# Side-chain replacements in a minibinder against a heme-binding protein

The target was a heme-binding protein from Alphaproteobacteria, possibly a single domain of it. Its site combined aromatic and aliphatic side chains, accessible backbone and several charged residues, spread over helices and loops.

Target sequence: MNDPTKLPSTMPSVIVISSLGSQTALTLVRRALDEAAYHQWRIAVAVADANGAILASARMDGVAPPILEFAFDKAFTAATMRRTTAAFAERMDSSPGLRLGLATRERLLTWAGGLPIIHDGQVIGAIGISGARDHEDVACAEATLAAEGLAWEA

Starting design, a 70-residue minibinder: SLTYKSVDKLALQALQKLPDYKDFNITDTIAQPDDLEVDVDVIGYKDPKNPKSYAVRISYDGKTVTVEQL

Modelled complex:
Amino acid sequence: MNDPTKLPSTMPSVIVISSLGSQTALTLVRRALDEAAYHQWRIAVAVADANGAILASARMDGVAPPILEFAFDKAFTAATMRRTTAAFAERMDSSPGLRLGLATRERLLTWAGGLPIIHDGQVIGAIGISGARDHEDVACAEATLAAEGLAWEA
Amino acid sequence: SLTYKSVDKLALQALQKLPDYKDFNITDTIAQPDDLEVDVDVIGYKDPKNPKSYAVRISYDGKTVTVEQL
Repeated sequence: MNDPTKLPSTMPSVIVISSLGSQTALTLVRRALDEAAYHQWRIAVAVADANGAILASARMDGVAPPILEFAFDKAFTAATMRRTTAAFAERMDSSPGLRLGLATRERLLTWAGGLPIIHDGQVIGAIGISGARDHEDVACAEATLAAEGLAWEA
Repeated sequence: SLTYKSVDKLALQALQKLPDYKDFNITDTIAQPDDLEVDVDVIGYKDPKNPKSYAVRISYDGKTVTVEQL
């Protein structure tokens, strides 16, 4: 690691990023399942690190496997685009060039239910929930993060 | 298997057969026991300010698609 006190440069060779820990990710999965069960929602949940890589996931019994793949993509989108998937949808609809560009992306999606996890102004991970109605997926994700004292907005 | 892109493509293929079709917006996605329910607003040319609501039901293997006006 370069010594930052030696540079006049604002572009260091090595950076440090904050990323969600796996134990917290497992806790978030458990809480999302409990929240969904309480509301009688049938969901899949995925929790990603700062790079959008999945740390933990679960699919409730009887929820079809593709629903978990949607949860993966919601978490990936929220982590890498650094906003909720609902806010990402609004941005993609803001111009034809952005909407057309979205069509070429393999993993980005615009369905609600993906929330970034923000710590000290940085996105450290994300949660994605799929299977219930859009507003229920979002509510489940919000309640889950709130229960762990985590934020999804700056 | 069913993916975000295949859902969008299958919905488009089904909805573009409607008699007055210009575009659609997905308003909800719901995992039903046997299929994915994709609720949409369909915008037509005749009355673009008053979209019509449909449910597009897509089997999880992607092979069966039905359209039902809500």

The target's Trp111 lay against the binder's Tyr4 and Val7, in the first helix, and Ile26 and Thr29, in the first strand. That strand also met the target's Gly131, Arg133 and Asp134, while the second strand reached its Phe70. All structures and binding effects described here were predicted by computation, not measured in a laboratory.

## Mutant 1: position 26

For isoleucine 26 to tyrosine, the predicted binding verdict was strongly unfavorable relative to the starting design.

Ile26 had rested against the target's Trp111, but with tyrosine the binder could not be placed reliably. A large ring with a polar tip may have fitted poorly beside the indole, though there were no dependable new contacts to confirm this. The starting design was kept.

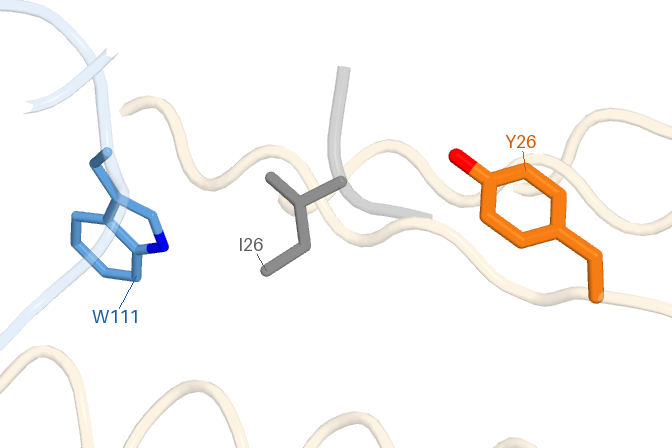
Isoleucine 26 to tyrosine, laid onto the earlier pose, with the old side chain gray, the new one orange and the target's Trp111 blue. Here and below, any dashes link polar atoms that lie close in one sampled model; the text follows the consensus of the predictions, so the two can differ.

## Mutant 2: position 31

Alanine 31 to glycine drew a call of far worse predicted binding.

Ala31, in the first strand, had touched the target's Ile67 and Gly131 and formed a backbone-to-backbone hydrogen bond with Gly131. The mutant had no trustworthy bound position. Glycine can make the same bond, so the likely costs were the lost methyl group and a floppier strand. Alanine stayed.

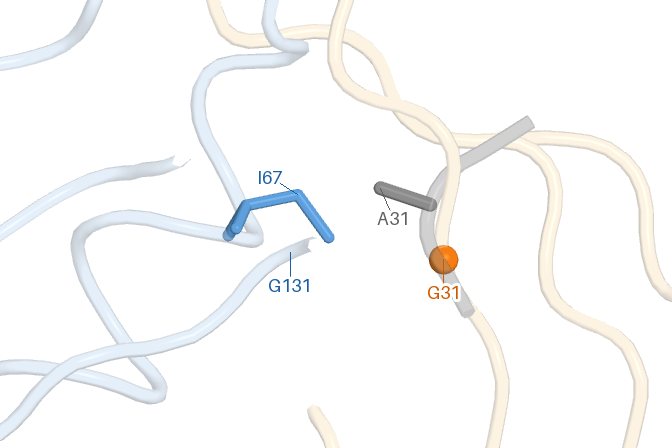
Alanine 31 to glycine, laid onto the earlier pose beside the target's Ile67 and Gly131.

## Mutant 3: positions 29, 39 and 60

Against the target, threonine 29 to tryptophan, aspartate 39 to leucine and tyrosine 60 to threonine made for a much worse predicted binder.

Thr29 had touched the target's Trp111 and hydrogen-bonded to Asp134. Tryptophan spread over the target's Pro66, Ile67, Phe70 and Trp111, but lost those bonds. Leu39 made no lasting contact, and Thr60 gave up the target's Ala64. The binder shifted, moving its Tyr4 off the target's Leu109, Thr110 and Trp111. The bulky tryptophan may have forced that shift, but it was not tested alone. All three were dropped.

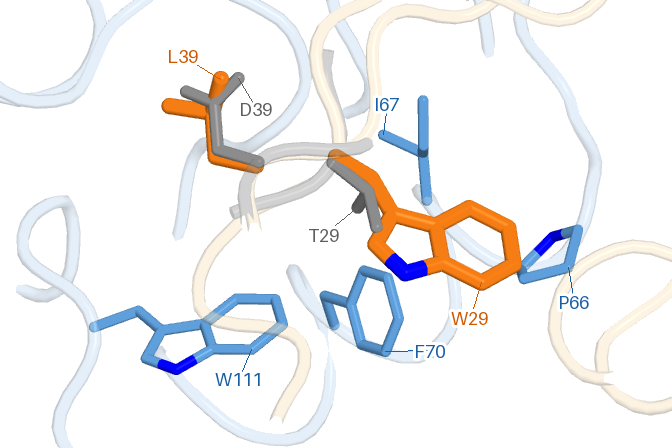
Threonine 29 to tryptophan and aspartate 39 to leucine, with the old binder laid onto the new pose and the target's Pro66, Ile67, Phe70 and Trp111 drawn.

## Mutant 4: position 26

With isoleucine 26 to valine in the binder, predicted binding worsened sharply.

Valine is only one carbon smaller, yet a design that had leaned on the target's Trp111 now lacked a reliable placement. Shorter reach may have mattered with these neighboring residues, but no new contacts could establish that. The starting design remained the best so far.

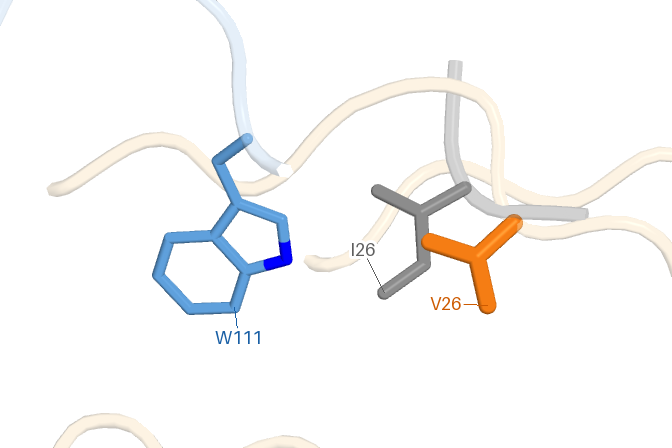
Isoleucine 26 to valine, laid onto the earlier pose beside the target's Trp111.

## Mutant 5: position 30

The isoleucine 30 to leucine mutant was predicted to bind more strongly than the best design so far.

Ile30, in the first strand, had lain against the target's Arg133, and leucine reached Ala132 as well. The binder's Glu37 also gained a salt bridge with Arg133. Leucine has the same size as isoleucine but branches farther from the backbone, which probably suited this loop better. Leu30 was carried forward.

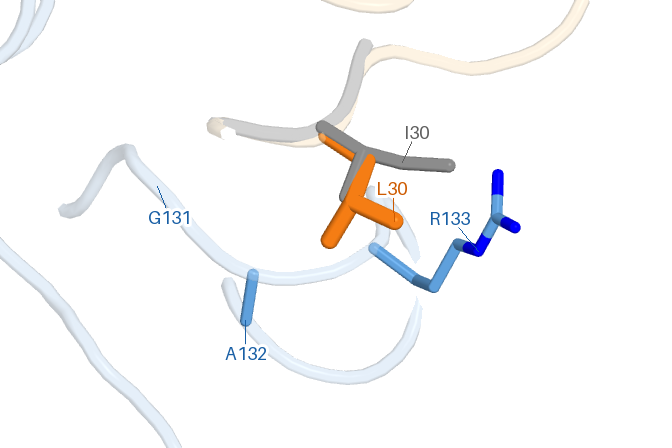
Isoleucine 30 to leucine, with the target's Gly131, Ala132 and Arg133.

## Mutant 6: positions 4, 36 and 60

For tyrosine 4 to serine, leucine 36 to valine and tyrosine 60 to phenylalanine, the computed verdict was unfavorable relative to the Leu30 design.

Ser4 stayed against the target's Leu109 and Trp111, added Phe70, and hydrogen-bonded to Asp73 instead of Thr110. Phe60, in a binder loop, added the target's Pro66 and Ile67. However, Leu36 in the second strand had covered the target's Phe70 and Trp111, whereas valine only grazed Phe70. Shrinking two side chains on this aromatic surface plausibly outweighed the gains, and the set was discarded.

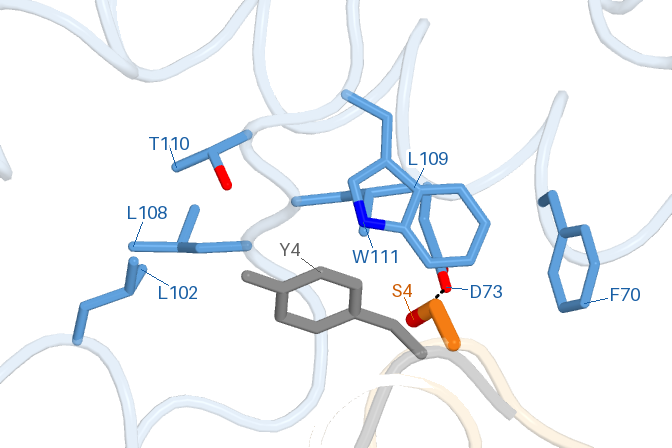
Tyrosine 4 to serine, among target residues including Phe70, Asp73, Leu109, Thr110 and Trp111.

## Mutant 7: positions 8, 26 and 39

On aspartate 8 to methionine, isoleucine 26 to valine and aspartate 39 to glutamate, the call was far worse modelled binding.

Met8 gave the helix a new contact with the target's Trp111, but Val26 hardly reached that ring. Glu39 preserved a salt bridge to the target's Arg133, while the binder's Asp41 took over another from Glu37. Its Val38 also replaced Leu36 against the target's Phe70. Valine had already been costly alone, making it a reasonable suspect. None of the three was kept.

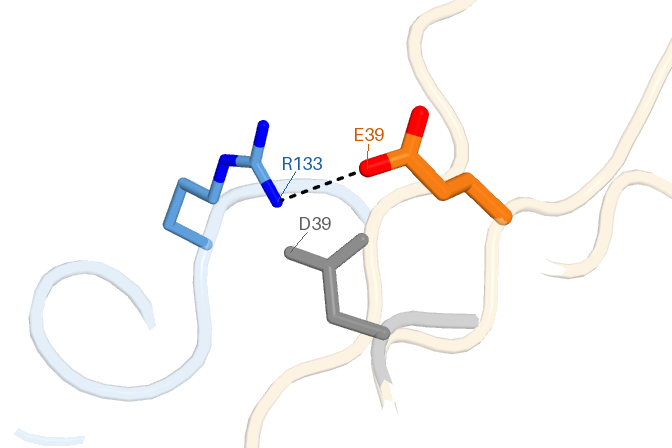
Aspartate 39 to glutamate beside the target's Arg133, with the old binder laid onto the new pose.

## Mutant 8: position 25

Asparagine 25 to lysine made for a far poorer predicted binder against this target.

Asn25, in the first strand, had only brushed the target's Arg99, and the lysine mutant could not be positioned with confidence. Lysine might have brought a positive charge near that arginine, but so marginal a contact did not explain so large a loss. The Leu30 design stood.

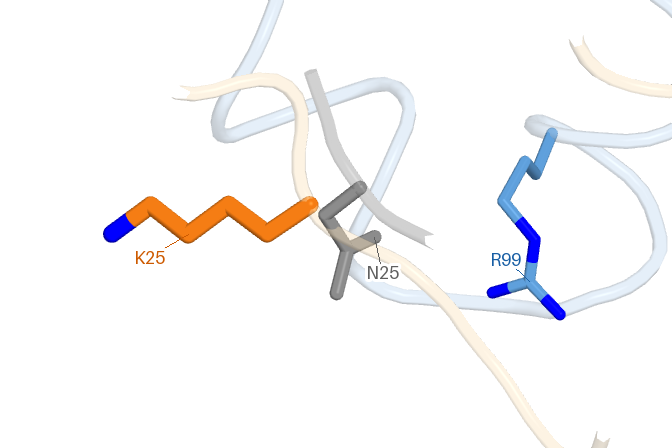
Asparagine 25 to lysine, with the target's Arg99.

## Mutant 9: position 31

With alanine 31 to glutamine in the binder, computed binding worsened.

Glutamine retained alanine's contacts, touched the target's Val63 and hydrogen-bonded to the backbone of its Arg42 and Ala64. The contacts alone therefore did not explain the result. Immobilizing a long polar side chain and stripping away its water may have cost more than the new bonds repaid. Alanine was retained.

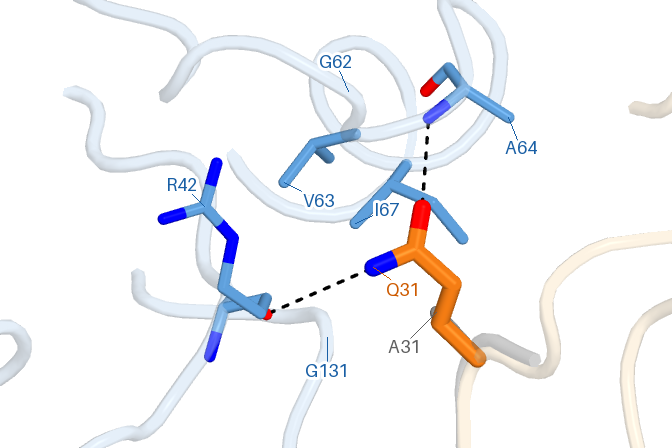
Alanine 31 to glutamine, with target residues including Arg42, Val63, Ala64, Ile67 and Gly131.

## Mutant 10: positions 5, 31 and 33

The mutant combining lysine 5 to histidine, alanine 31 to serine and proline 33 to aspartate was predicted to bind on par with the best design so far.

In the helix, His5 kept lysine's hydrogen bond to the target's Arg105 backbone, lost the one to Ala103, and lay against both residues and Glu106. Ser31 preserved alanine's contacts, suggesting that another small residue could fit. Asp33, in a loop, formed a salt bridge with the target's Arg42, while the binder's Leu2 left the target's Pro66. Gains and losses may have cancelled, and the set was not adopted.

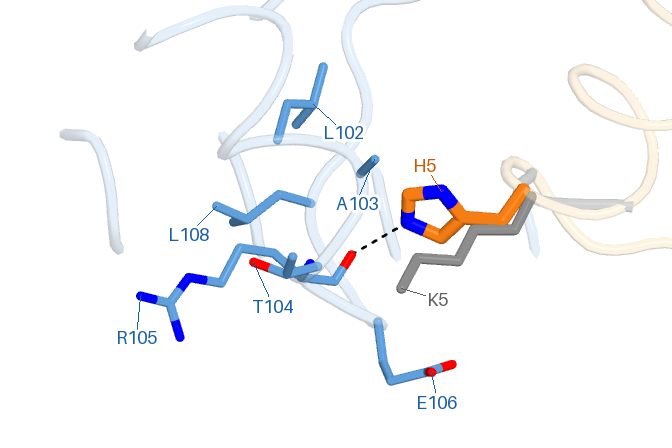
Lysine 5 to histidine, with target residues including Ala103, Arg105 and Glu106.

## Mutant 11: position 26

For isoleucine 26 to leucine, the predicted binding verdict was neutral.

Both side chains rested on the target's Trp111. Leucine apparently supplied a similar nonpolar surface, with more reach than valine and less bulk than tyrosine. The best design so far was unchanged.

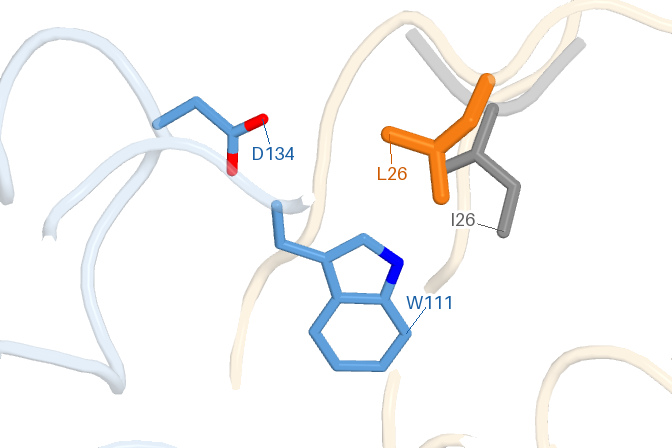
Isoleucine 26 to leucine, with the target's Trp111 and Asp134.

## Mutant 12: position 26

Isoleucine 26 to valine, now alone in the Leu30 design, drew a call of much worse predicted binding.

As in mutant 4, shortening this contact with the target's Trp111 left no dependable bound arrangement. Leu30 evidently did not compensate, and valine was again set aside.

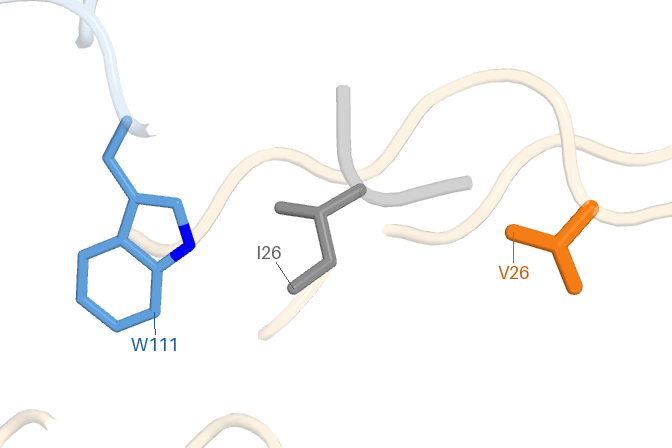
Isoleucine 26 to valine, overlaid on the earlier design's pose with the target's Trp111.

## Mutant 13: position 23

Against the target, aspartate 23 to glutamate made for an essentially unchanged binder in the predictions.

Asp23, in the first strand, had formed a salt bridge with the target's Arg99, whereas glutamate held no persistent contact. That bridge probably contributed little, as is common when water competes for both charges. Asp23 stayed.

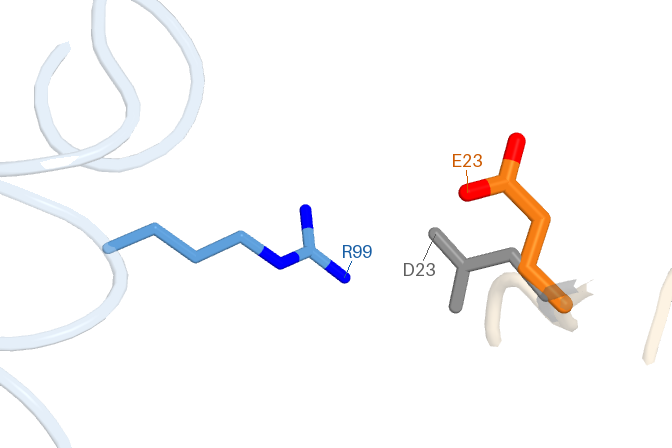
Aspartate 23 to glutamate, with the target's Arg99.

## Mutant 14: positions 4, 31 and 37

With tyrosine 4 to alanine, alanine 31 to arginine and glutamate 37 to phenylalanine in the binder, expected binding worsened greatly.

Ala4 touched the target's Phe70 and Leu109 but lost Trp111 and the hydrogen bond to Thr110. Arg31 lost the backbone bond to the target's Gly131, and Phe37 could not maintain the salt bridge to its Arg133. The binder's Ile26 and Leu36 also came away from the target's Trp111 and Phe70, respectively. No single replacement could be blamed, and none was kept.

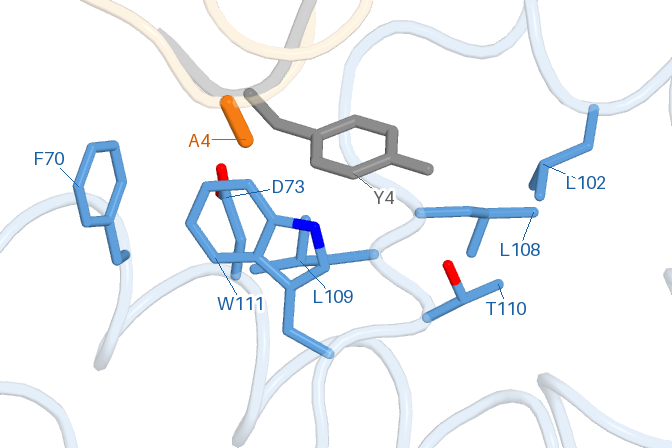
Tyrosine 4 to alanine, among target residues including Phe70, Leu109, Thr110 and Trp111.

## Mutant 15: position 8

The aspartate 8 to glutamine mutant had stronger predicted binding than the best design so far.

Neither residue touched the target consistently, so contacts did not explain the gain. Glutamine generally suits a helix better than aspartate and also removes a negative charge, either of which might have helped. Gln8 was carried forward with Leu30.

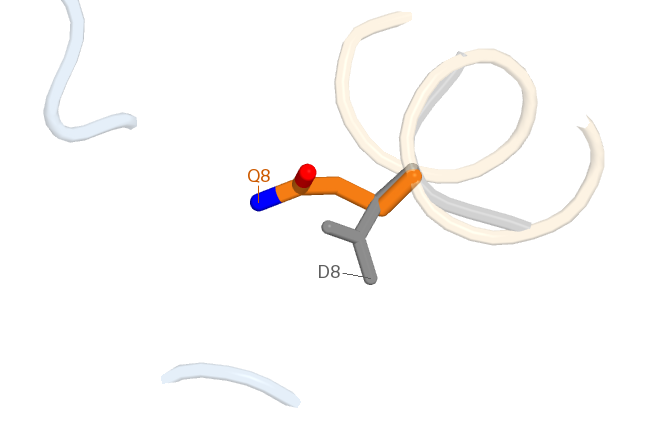
Aspartate 8 to glutamine, with no target residue close enough to be drawn.

## Mutant 16: positions 11, 25 and 26

For alanine 11 to isoleucine, asparagine 25 to lysine and isoleucine 26 to threonine, the predicted verdict was favorable relative to the design with Gln8 and Leu30.

Ile11, in the helix, made no lasting target contact, just like alanine. Lys25 formed a salt bridge with the target's Asp93, while Thr26 only skimmed its Trp111. Lysine alone had fared badly, as had a shorter residue at position 26, so these effects seemed to depend on the surrounding sequence. Threonine or Ile11 may have helped the strand present lysine to Asp93, but no mutant isolated either. All three were kept.

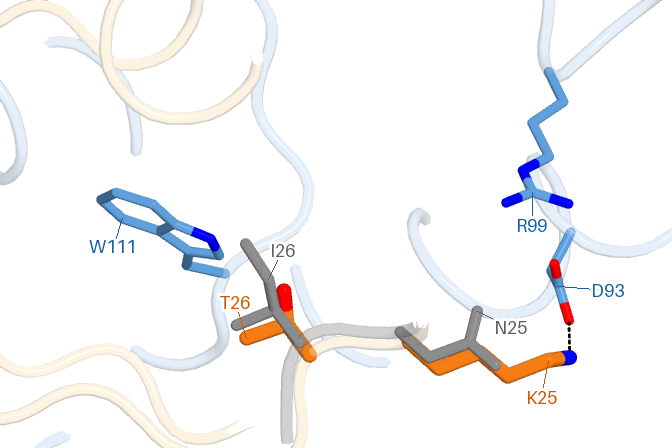
Isoleucine 26 to threonine and asparagine 25 to lysine, with the target's Asp93, Arg99 and Trp111.

## The overall best design

Mutant 16 was the overall best, differing from the start by Gln8, Ile11, Lys25, Thr26 and Leu30. Its predicted binding was far better than the starting design's, and its interface was modelled with confidence.

Final sequence: SLTYKSVQKLILQALQKLPDYKDFKTTDTLAQPDDLEVDVDVIGYKDPKNPKSYAVRISYDGKTVTVEQL

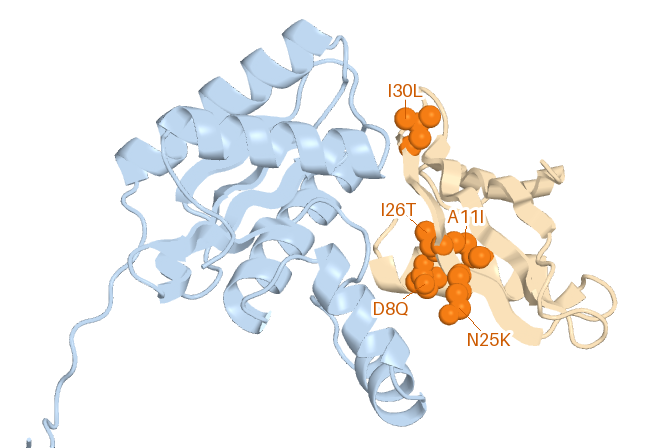
The whole final complex, with the target pale blue, the binder pale orange and the side chains that differ from the start as orange spheres.

## What this target wanted from a binder

The predictions favored nonpolar cover for the target's Trp111 and Phe70, supplied by an aromatic Tyr4, aliphatic Val7 and Leu36, and a compact Thr29 that also hydrogen-bonded to the target's Asp134. They favored leucine at binder position 30 and a small residue at 31, where alanine preserved the backbone bond to the target's Gly131 and serine was tolerated in combination. In the favored design, the acidic Asp28, Glu37 and Asp39 surrounded the target's Arg133, and glutamine served better than aspartate at position 8.

Binder positions 25 and 26 were best judged together. Asn25 worked with isoleucine or leucine beside it, whereas Lys25 was favored only in the design that also held Thr26, Ile11 and Gln8. The predictions argued against tyrosine or valine at 26 and glycine or glutamine at 31. Less certainly, because they appeared only in combinations, they disfavored tryptophan at 29, arginine at 31, smaller residues at 4 and 36, and removal of the acids facing the target's Arg133.